Side-chain recognition in a minibinder for a ParE-like toxin

The target is a ParE-like toxin domain-containing protein from Enterobacterales.

Target sequence: MKPVILMPGLQVPRSAPPSCQKKAKEQVRRFRRGERNYKHLHVKGKHAPGRAWMKIDIGTSWRLLSRNSGDDWELLTHERYNNELWK

Starting minibinder sequence: MSEVERELREVRSPAGRRVLRRFADAGERYLDDPSERNRDRLDDAMRRAYRRSKRERNGLWYLVIVFDPGAADDAEDLRKLRRIARAARRVLNQ

The two are predicted to dock like this:
């Protein structure tokens, strides 16, 4: 099943509820306006040059993940997000 | 007692309790000295908890859900870590 591109630099899974997709889109817009709605992540292999990992929470069950300092975002279930962080 | 402590009491296997002890130790050290080295140890402890939670259906999955692996950097996240680490230590001392 192919992901949906909701806007440039934002991928969401087709299984994500419409309300969750709408919130993800709004959060990315807020980030791009300079709002501090994100947290930096500490990832093993730390301080990869030029690529900060960031997250934005969408409720308790969904996460937005960026591996490149907020240039691209991916909406993930909390479980898939944990898998990405703990690989 | 708290929901966290109640869930962690379900971690009864020797392997699960070793993981819980590693988490408590790493969490306490990071709270005392938030260095990169101690953060790496905390992340490793959380990775072990995540892997063990897939083998056992018990309170370890609760630890993984409540404490985000990347999130112990602000006051709110540190409060969560302190609460969970205290609960883990109490369970281990029983």
């Amino acid at each position: 099943m192919k992901p949906v591109i909701l806007m440039p630099g934002l991928q969401v899974p087709r299984s994500a509820p419409p309300s969750c997709q709408k919130k993800a889109k709004e959060q990315v817009r807020r980030f791009r306006r300079g709002e501090r709605n994100y947290k930096h992540l500490h990832v093993k292999g730390k301080h990869a040059p030029g690529r900060a990992w960031m997250k934005i929470d969408i409720g308790t069950s969904w996460r937005l993940l960026s591996r490149n300092s907020g240039d691209d975002w991916e909406l993930l279930t909390h479980e898939r997000y944990n898998n990405e962080l703990w690989k | 007692m708290s929901e966290v402590e109640r869930e962690l009491r379900e971690v009864r296997s020797p392997a699960g309790r070793r993981v819980l002890r590693r988490f408590a130790d790493a969490g306490e050290r990071y709270l005392d000295d938030p260095s990169e080295r101690n953060r790496d140890r905390l992340d490793d402890a959380m990775r072990r908890a995540y892997r063990r939670s897939k083998r056992e259906r018990n309170g370890l999955w609760y630890l993984v859900i409540v404490f985000d692996p990347g999130a112990a950097d602000d006051a709110e996240d540190l409060r969560k870590l302190r609460r969970i680490a205290r609960a883990a230590r109490r369970v281990l001392n029983q």

Every effect described here is judged from the interface of a predicted structure, so structures and outcomes alike are computed, not measured.

The first design changes the binder's tyrosine 50 to phenylalanine and aspartate 73 to asparagine, and is predicted to leave binding about the same. Tyr50, on the third helix, hydrogen bonds to the target's Asn83 and rests against Trp86. Phenylalanine gives up that bond but packs against Asn82, Asn83 and Trp86, suggesting that the hydroxyl is dispensable. The starting sequence remains the template for further substitutions.

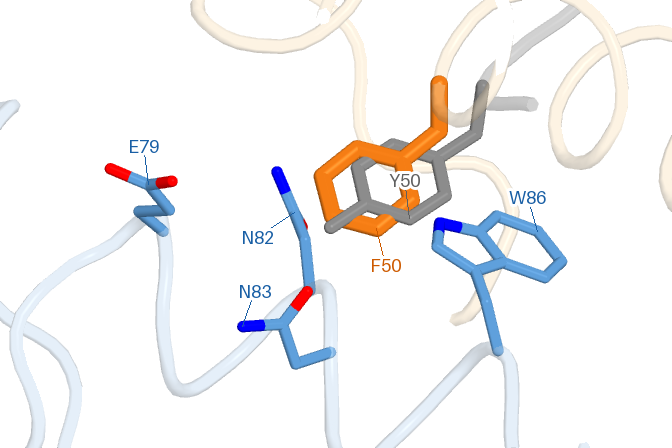
Tyrosine 50 to phenylalanine, with the old side chain in gray, the new in orange, and the target's Glu79, Asn82, Asn83 and Trp86 in blue. Only one of the repeated predictions is pictured each time, with dashes for its possible hydrogen bonds; some don't hold up in repeat predictions, and the text doesn't count them.

Substituting glutamate 36 to threonine, aspartate 43 to leucine and tyrosine 50 to glutamine is predicted to diminish binding. The complex cannot be modelled reliably, so explanations are tentative. Leucine cannot reproduce Asp43's hydrogen bond to the target's His42, and glutamine offers the target's Trp86 no ring.

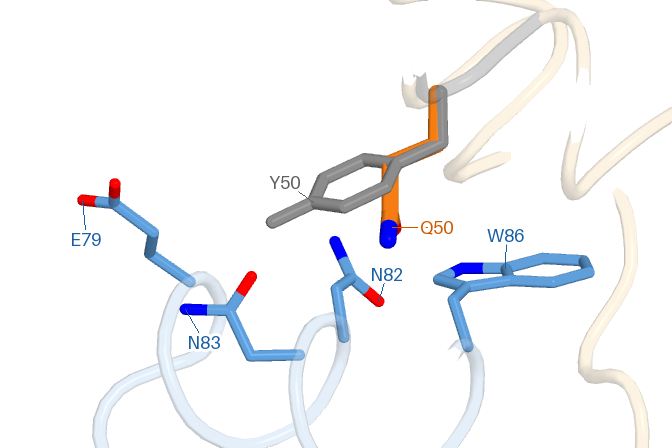
Tyrosine 50 to glutamine, laid onto the template's pose near the target's Asn82, Asn83 and Trp86.

A design with glutamate 36 to asparagine and aspartate 74 to alanine is expected to be a weaker binder, with an uncertain placement. Glu36 only grazes the target's His47, whereas Asp74, in the loop after the fourth helix, forms a salt bridge with the target's Lys39. Losing that charge pair is the likelier cause.

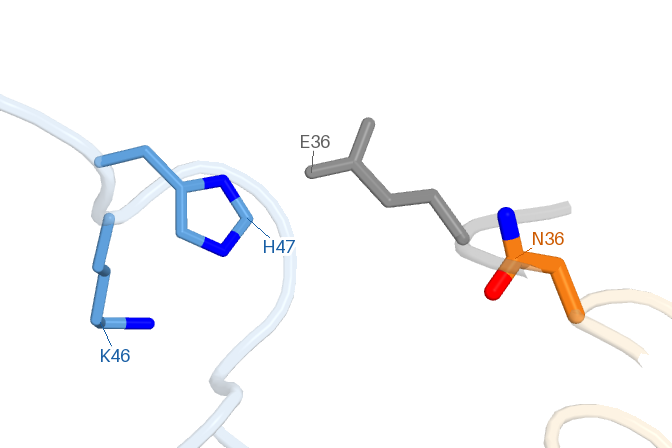
Glutamate 36 to asparagine, beside the target's Lys46 and His47.

Together, glutamate 36 to aspartate, lysine 54 to arginine and aspartate 68 to alanine are predicted to diminish binding, and no dependable arrangement emerges. The first two substitutions preserve charge at marginal contacts. Loop residue Asp68, however, forms a salt bridge with the target's Lys55 and a hydrogen bond to Tyr81, and alanine's methyl group can do neither.

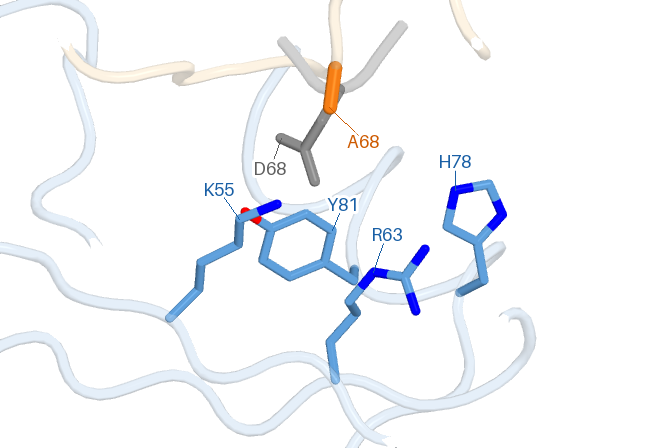
Aspartate 68 to alanine, with the target's Lys55, Arg63, His78 and Tyr81.

A weaker binder is expected from aspartate 43 to threonine with aspartate 68 to glycine, and the binding mode is again unresolved. Both substitutions remove a carboxylate that engages the target, one at His42 and the other at Lys55 and Tyr81. Glycine may also loosen the loop.

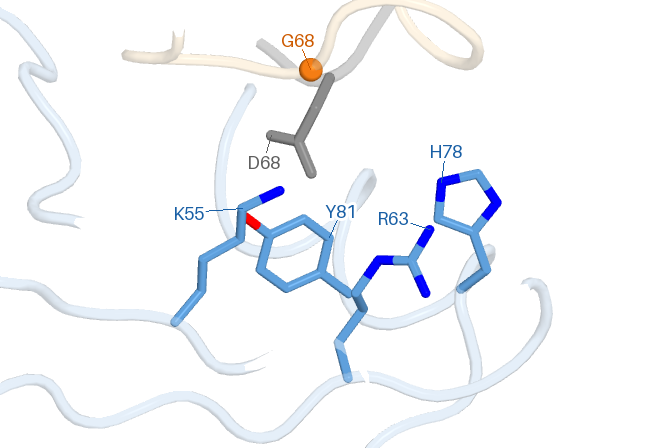
Aspartate 68 to glycine, with the target's Lys55, Arg63, His78 and Tyr81.

Changing tyrosine 50 to lysine, isoleucine 65 to lysine and aspartate 68 to glutamate is predicted to diminish binding, with no trustworthy model of the complex. Glutamate keeps the charge but lengthens its reach, while the lysines put charges where uncharged side chains meet the target's Trp86 and His78. Any of these could be responsible, and the template is still the starting sequence.

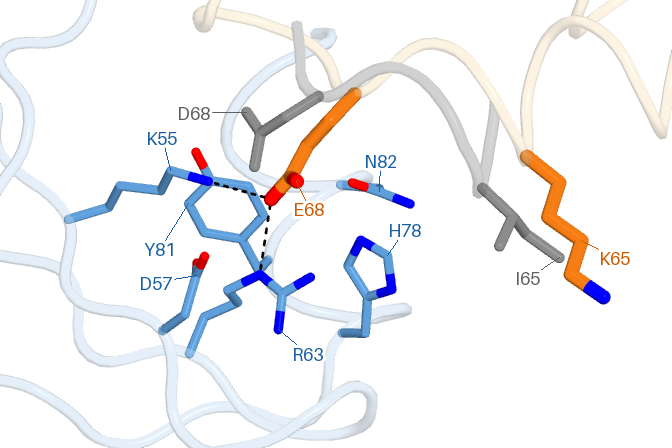
Aspartate 68 to glutamate and isoleucine 65 to lysine, near the target's Lys55, Arg63, His78 and Tyr81.

Pairing tyrosine 50 to phenylalanine with glycine 70 to arginine is predicted to boost binding greatly. Loop residue Gly70 only brushes the target's His40, Leu41 and His42. Arg70 makes a backbone-to-backbone hydrogen bond with His42, lies against Leu85 and Trp86, and hydrogen bonds to Asn82. Arginine suits such a mixed surface, having a long hydrocarbon stem and a polar tip.

Phe50 now packs against the target's Glu79, Asn82, Asn83 and Trp86. The binder's Asp43 switches its hydrogen bond from His42 to Trp86, and its Lys54 gains one to Asn83. The first design hints that arginine matters more than phenylalanine, though neither is tested alone. This design becomes the template.

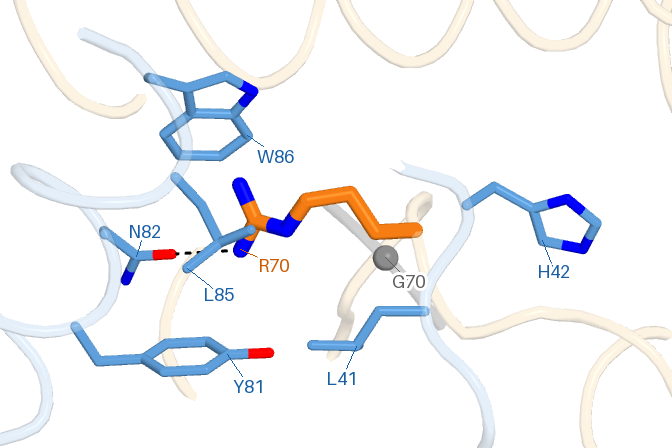
Glycine 70 to arginine, among the target's Leu41, His42, Asn82, Leu85 and Trp86.

With arginine 39 to glutamine and aspartate 73 to tyrosine, the design is expected to be a much weaker binder. In the template, the binder's Arg39 packs against the target's His42 and Asp73 hydrogen bonds to it, but neither replacement keeps a steady contact. Arg70 also loses its bond to the target's Asn82, so the disturbance seems to spread.

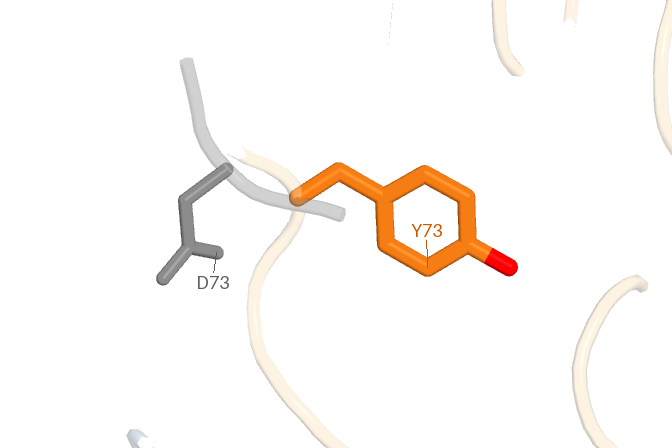
Aspartate 73 to tyrosine, with the old binder laid onto the new pose and no target residue near enough to draw.

A design carrying valine 64 to isoleucine, arginine 70 to alanine and aspartate 77 to asparagine is predicted to diminish binding sharply. Ala70 keeps the backbone bond to the target's His42 and touches Leu41, but no longer reaches Asn82, Leu85 or Trp86. Ile64, on the fourth helix, retains only its backbone bond to the target's His78. Neutral Asn77, on the fifth, gives up a salt bridge to the target's Lys39, although the binder's Glu76 forms another.

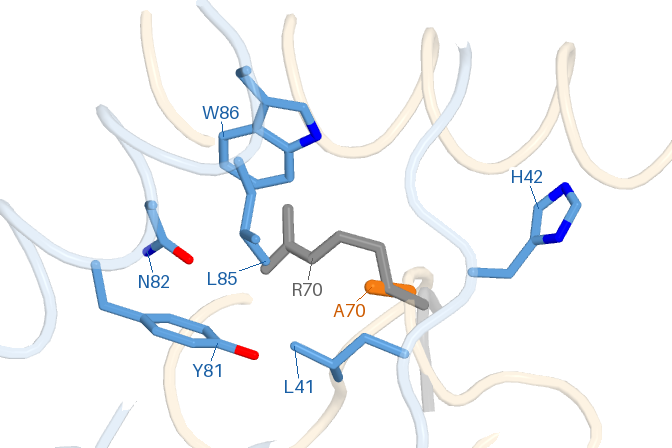
Arginine 70 to alanine, with the target's Leu41, His42, Asn82, Leu85 and Trp86.

The combination of arginine 39 to glutamate, isoleucine 65 to leucine and alanine 72 to isoleucine is expected to give a stronger binder. Glu39, on the third helix, replaces packing against the target's His42 with a hydrogen bond, and its negative charge may suit this lysine-rich region. The binder's Asp73 shifts from His42 to the target's Lys39 and His40 backbone. Leu65 keeps contact with the target's His78 and Arg63 but leaves Thr60, while Ile72 only skims His42. The substitutions share the credit, and all three enter the template.

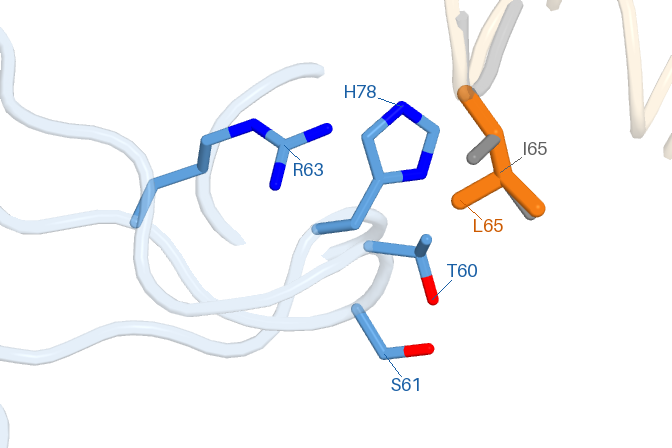
Isoleucine 65 to leucine, beside the target's Thr60, Ser61, Arg63 and His78.

Binding is predicted to diminish greatly with glutamate 39 to serine, phenylalanine 50 to methionine and lysine 54 to arginine. Serine, probably too short, loses the bond to the target's His42. Met50 keeps only Trp86 among the ring's target partners. Arg54 holds the target's Asn83 and adds a salt bridge to Glu79, which apparently cannot compensate.

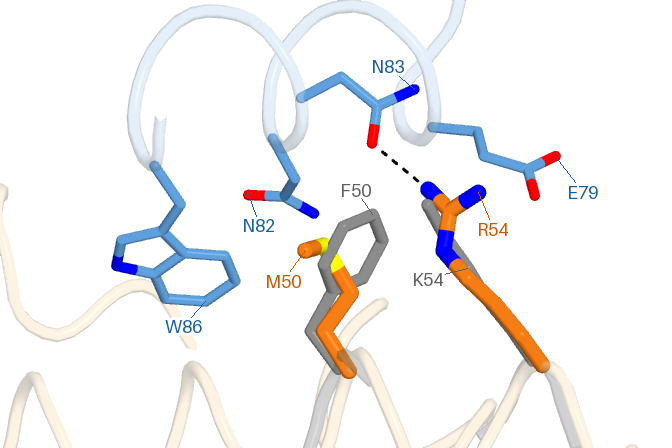
Phenylalanine 50 to methionine and lysine 54 to arginine, with the target's Glu79, Asn82, Asn83 and Trp86.

Phenylalanine 50 to methionine with aspartate 77 to glutamate is expected to make a far weaker binder. Glu77 preserves the salt bridge to the target's Lys39, so suspicion falls on Met50, which touches the target's Asn82 and Trp86 but not Glu79 or Asn83. The binder's Lys54 also loses its bond to Asn83. A flexible chain seems a poor replacement for a broad ring.

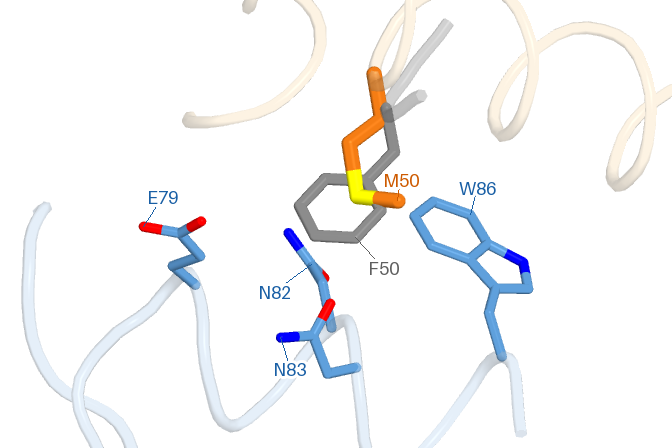
Phenylalanine 50 to methionine, against the target's Glu79, Asn82, Asn83 and Trp86.

Substituting phenylalanine 50 to leucine, valine 64 to isoleucine and arginine 70 to alanine is predicted to diminish binding substantially. Ile64 keeps valine's contacts with the target's His78. Leu50, however, misses the target's Glu79 and Asn83, and Ala70 retains only its backbone bond to His42. Hydrophobicity alone appears insufficient at position 50, though the loss of arginine could account for much of the effect.

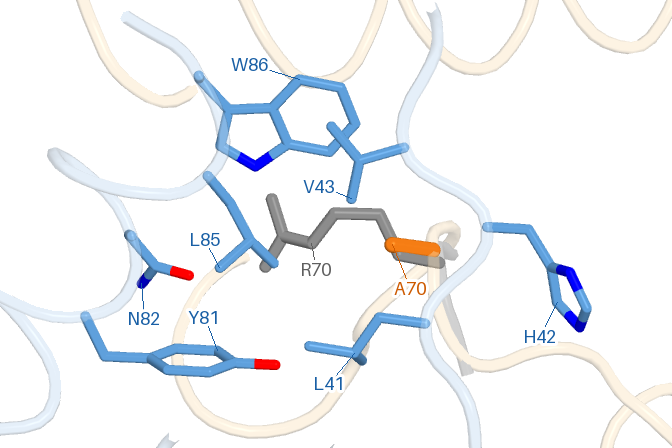
Arginine 70 to alanine, near the target's His42, Tyr81, Asn82, Leu85 and Trp86.

A design with glutamate 39 to tyrosine, methionine 46 to leucine and phenylalanine 50 to glutamine is expected to be a weaker binder. Tyr39 packs against the target's His42 and bonds to its backbone, and Leu46 meets Trp86 as methionine does. Gln50 also touches Trp86 and hydrogen bonds to the target's Asn82 and Asn83. These contacts do not readily explain the decline, although burying polar groups costs their bonds to water, and the binder's Pro69 slips off Trp86.

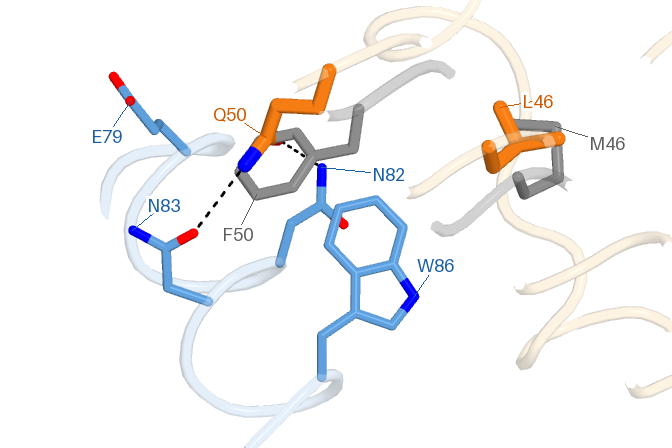
Phenylalanine 50 to glutamine and methionine 46 to leucine, with the target's Asn82, Asn83 and Trp86.

Changing aspartate 43 to threonine, leucine 65 to phenylalanine and proline 69 to alanine is predicted to diminish binding markedly. Thr43 touches the target's Trp86 without aspartate's hydrogen bond, and Ala69 loses proline's packing on that ring, perhaps relaxing the loop too. Bulkier Phe65 meets the target's Thr60 and His78 but loses the backbone bond to Arg63, while neighboring Val64 stops packing against His78.

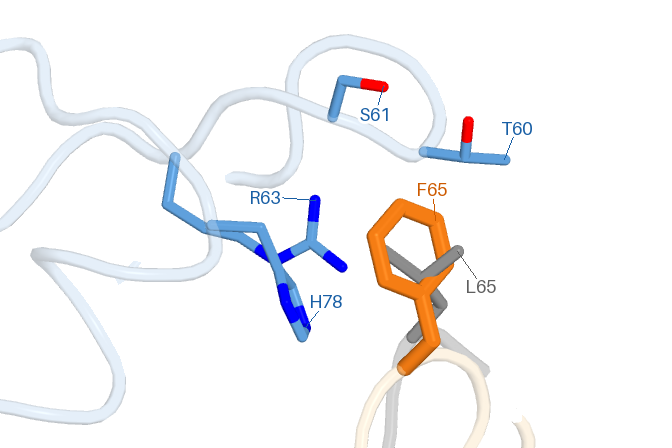
Leucine 65 to phenylalanine, beside the target's Thr60, Ser61, Arg63 and His78.

Alanine 71 to glutamate with aspartate 77 to tyrosine is predicted to leave binding essentially unchanged. Where Ala71 simply packs against the target's Lys39, Glu71 forms salt bridges with Lys39 and Lys55, but also approaches the target's negatively charged Asp57. Tyr77 abandons aspartate's bridge to Lys39. Gains and losses plausibly cancel, and the template stays as it is.

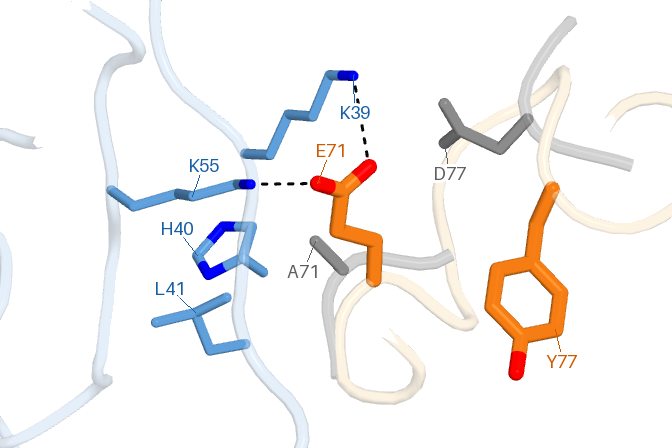
Alanine 71 to glutamate and aspartate 77 to tyrosine, with the target's Lys39, His40, Leu41 and Lys55.

The best design overall carries Glu39, Phe50, Leu65, Arg70 and Ile72. It has a confidently modelled interface and is expected to be a much stronger binder than the starting sequence.

Final sequence: MSEVERELREVRSPAGRRVLRRFADAGERYLDDPSERNEDRLDDAMRRAFRRSKRERNGLWYLVLVFDPRAIDDAEDLRKLRRIARAARRVLNQ

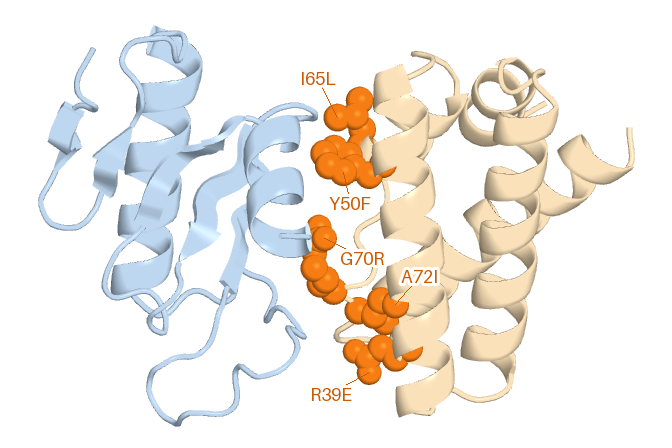
The final complex, with the target in pale blue, the binder in pale orange, and side chains that differ from the start as orange spheres.

The predictions favor a binder that surrounds the target's Trp86 and covers the adjoining helical surface. That means an aromatic ring at binder position 50 and arginine at 70 reaching Asn82, Leu85 and Trp86, supported by Asp43, Met46, Arg47 and Pro69. Modest aliphatic side chains at binder positions 64 and 65 suit the target's His78.

Around this core, the predictions favor acidic binder residues: Asp68 for the target's Lys55 and Tyr81, Glu39 for His42, and Asp73, Asp74 and Asp77 for the target's Lys39, although Asp77 appears replaceable when glutamate occupies position 71. They disfavor designs that give up the ring at 50, shorten Arg70, replace Asp68 or Pro69, or enlarge Leu65. Because the substitutions come in groups, these preferences are inferences, best supported where they recur, at positions 50, 68 and 70.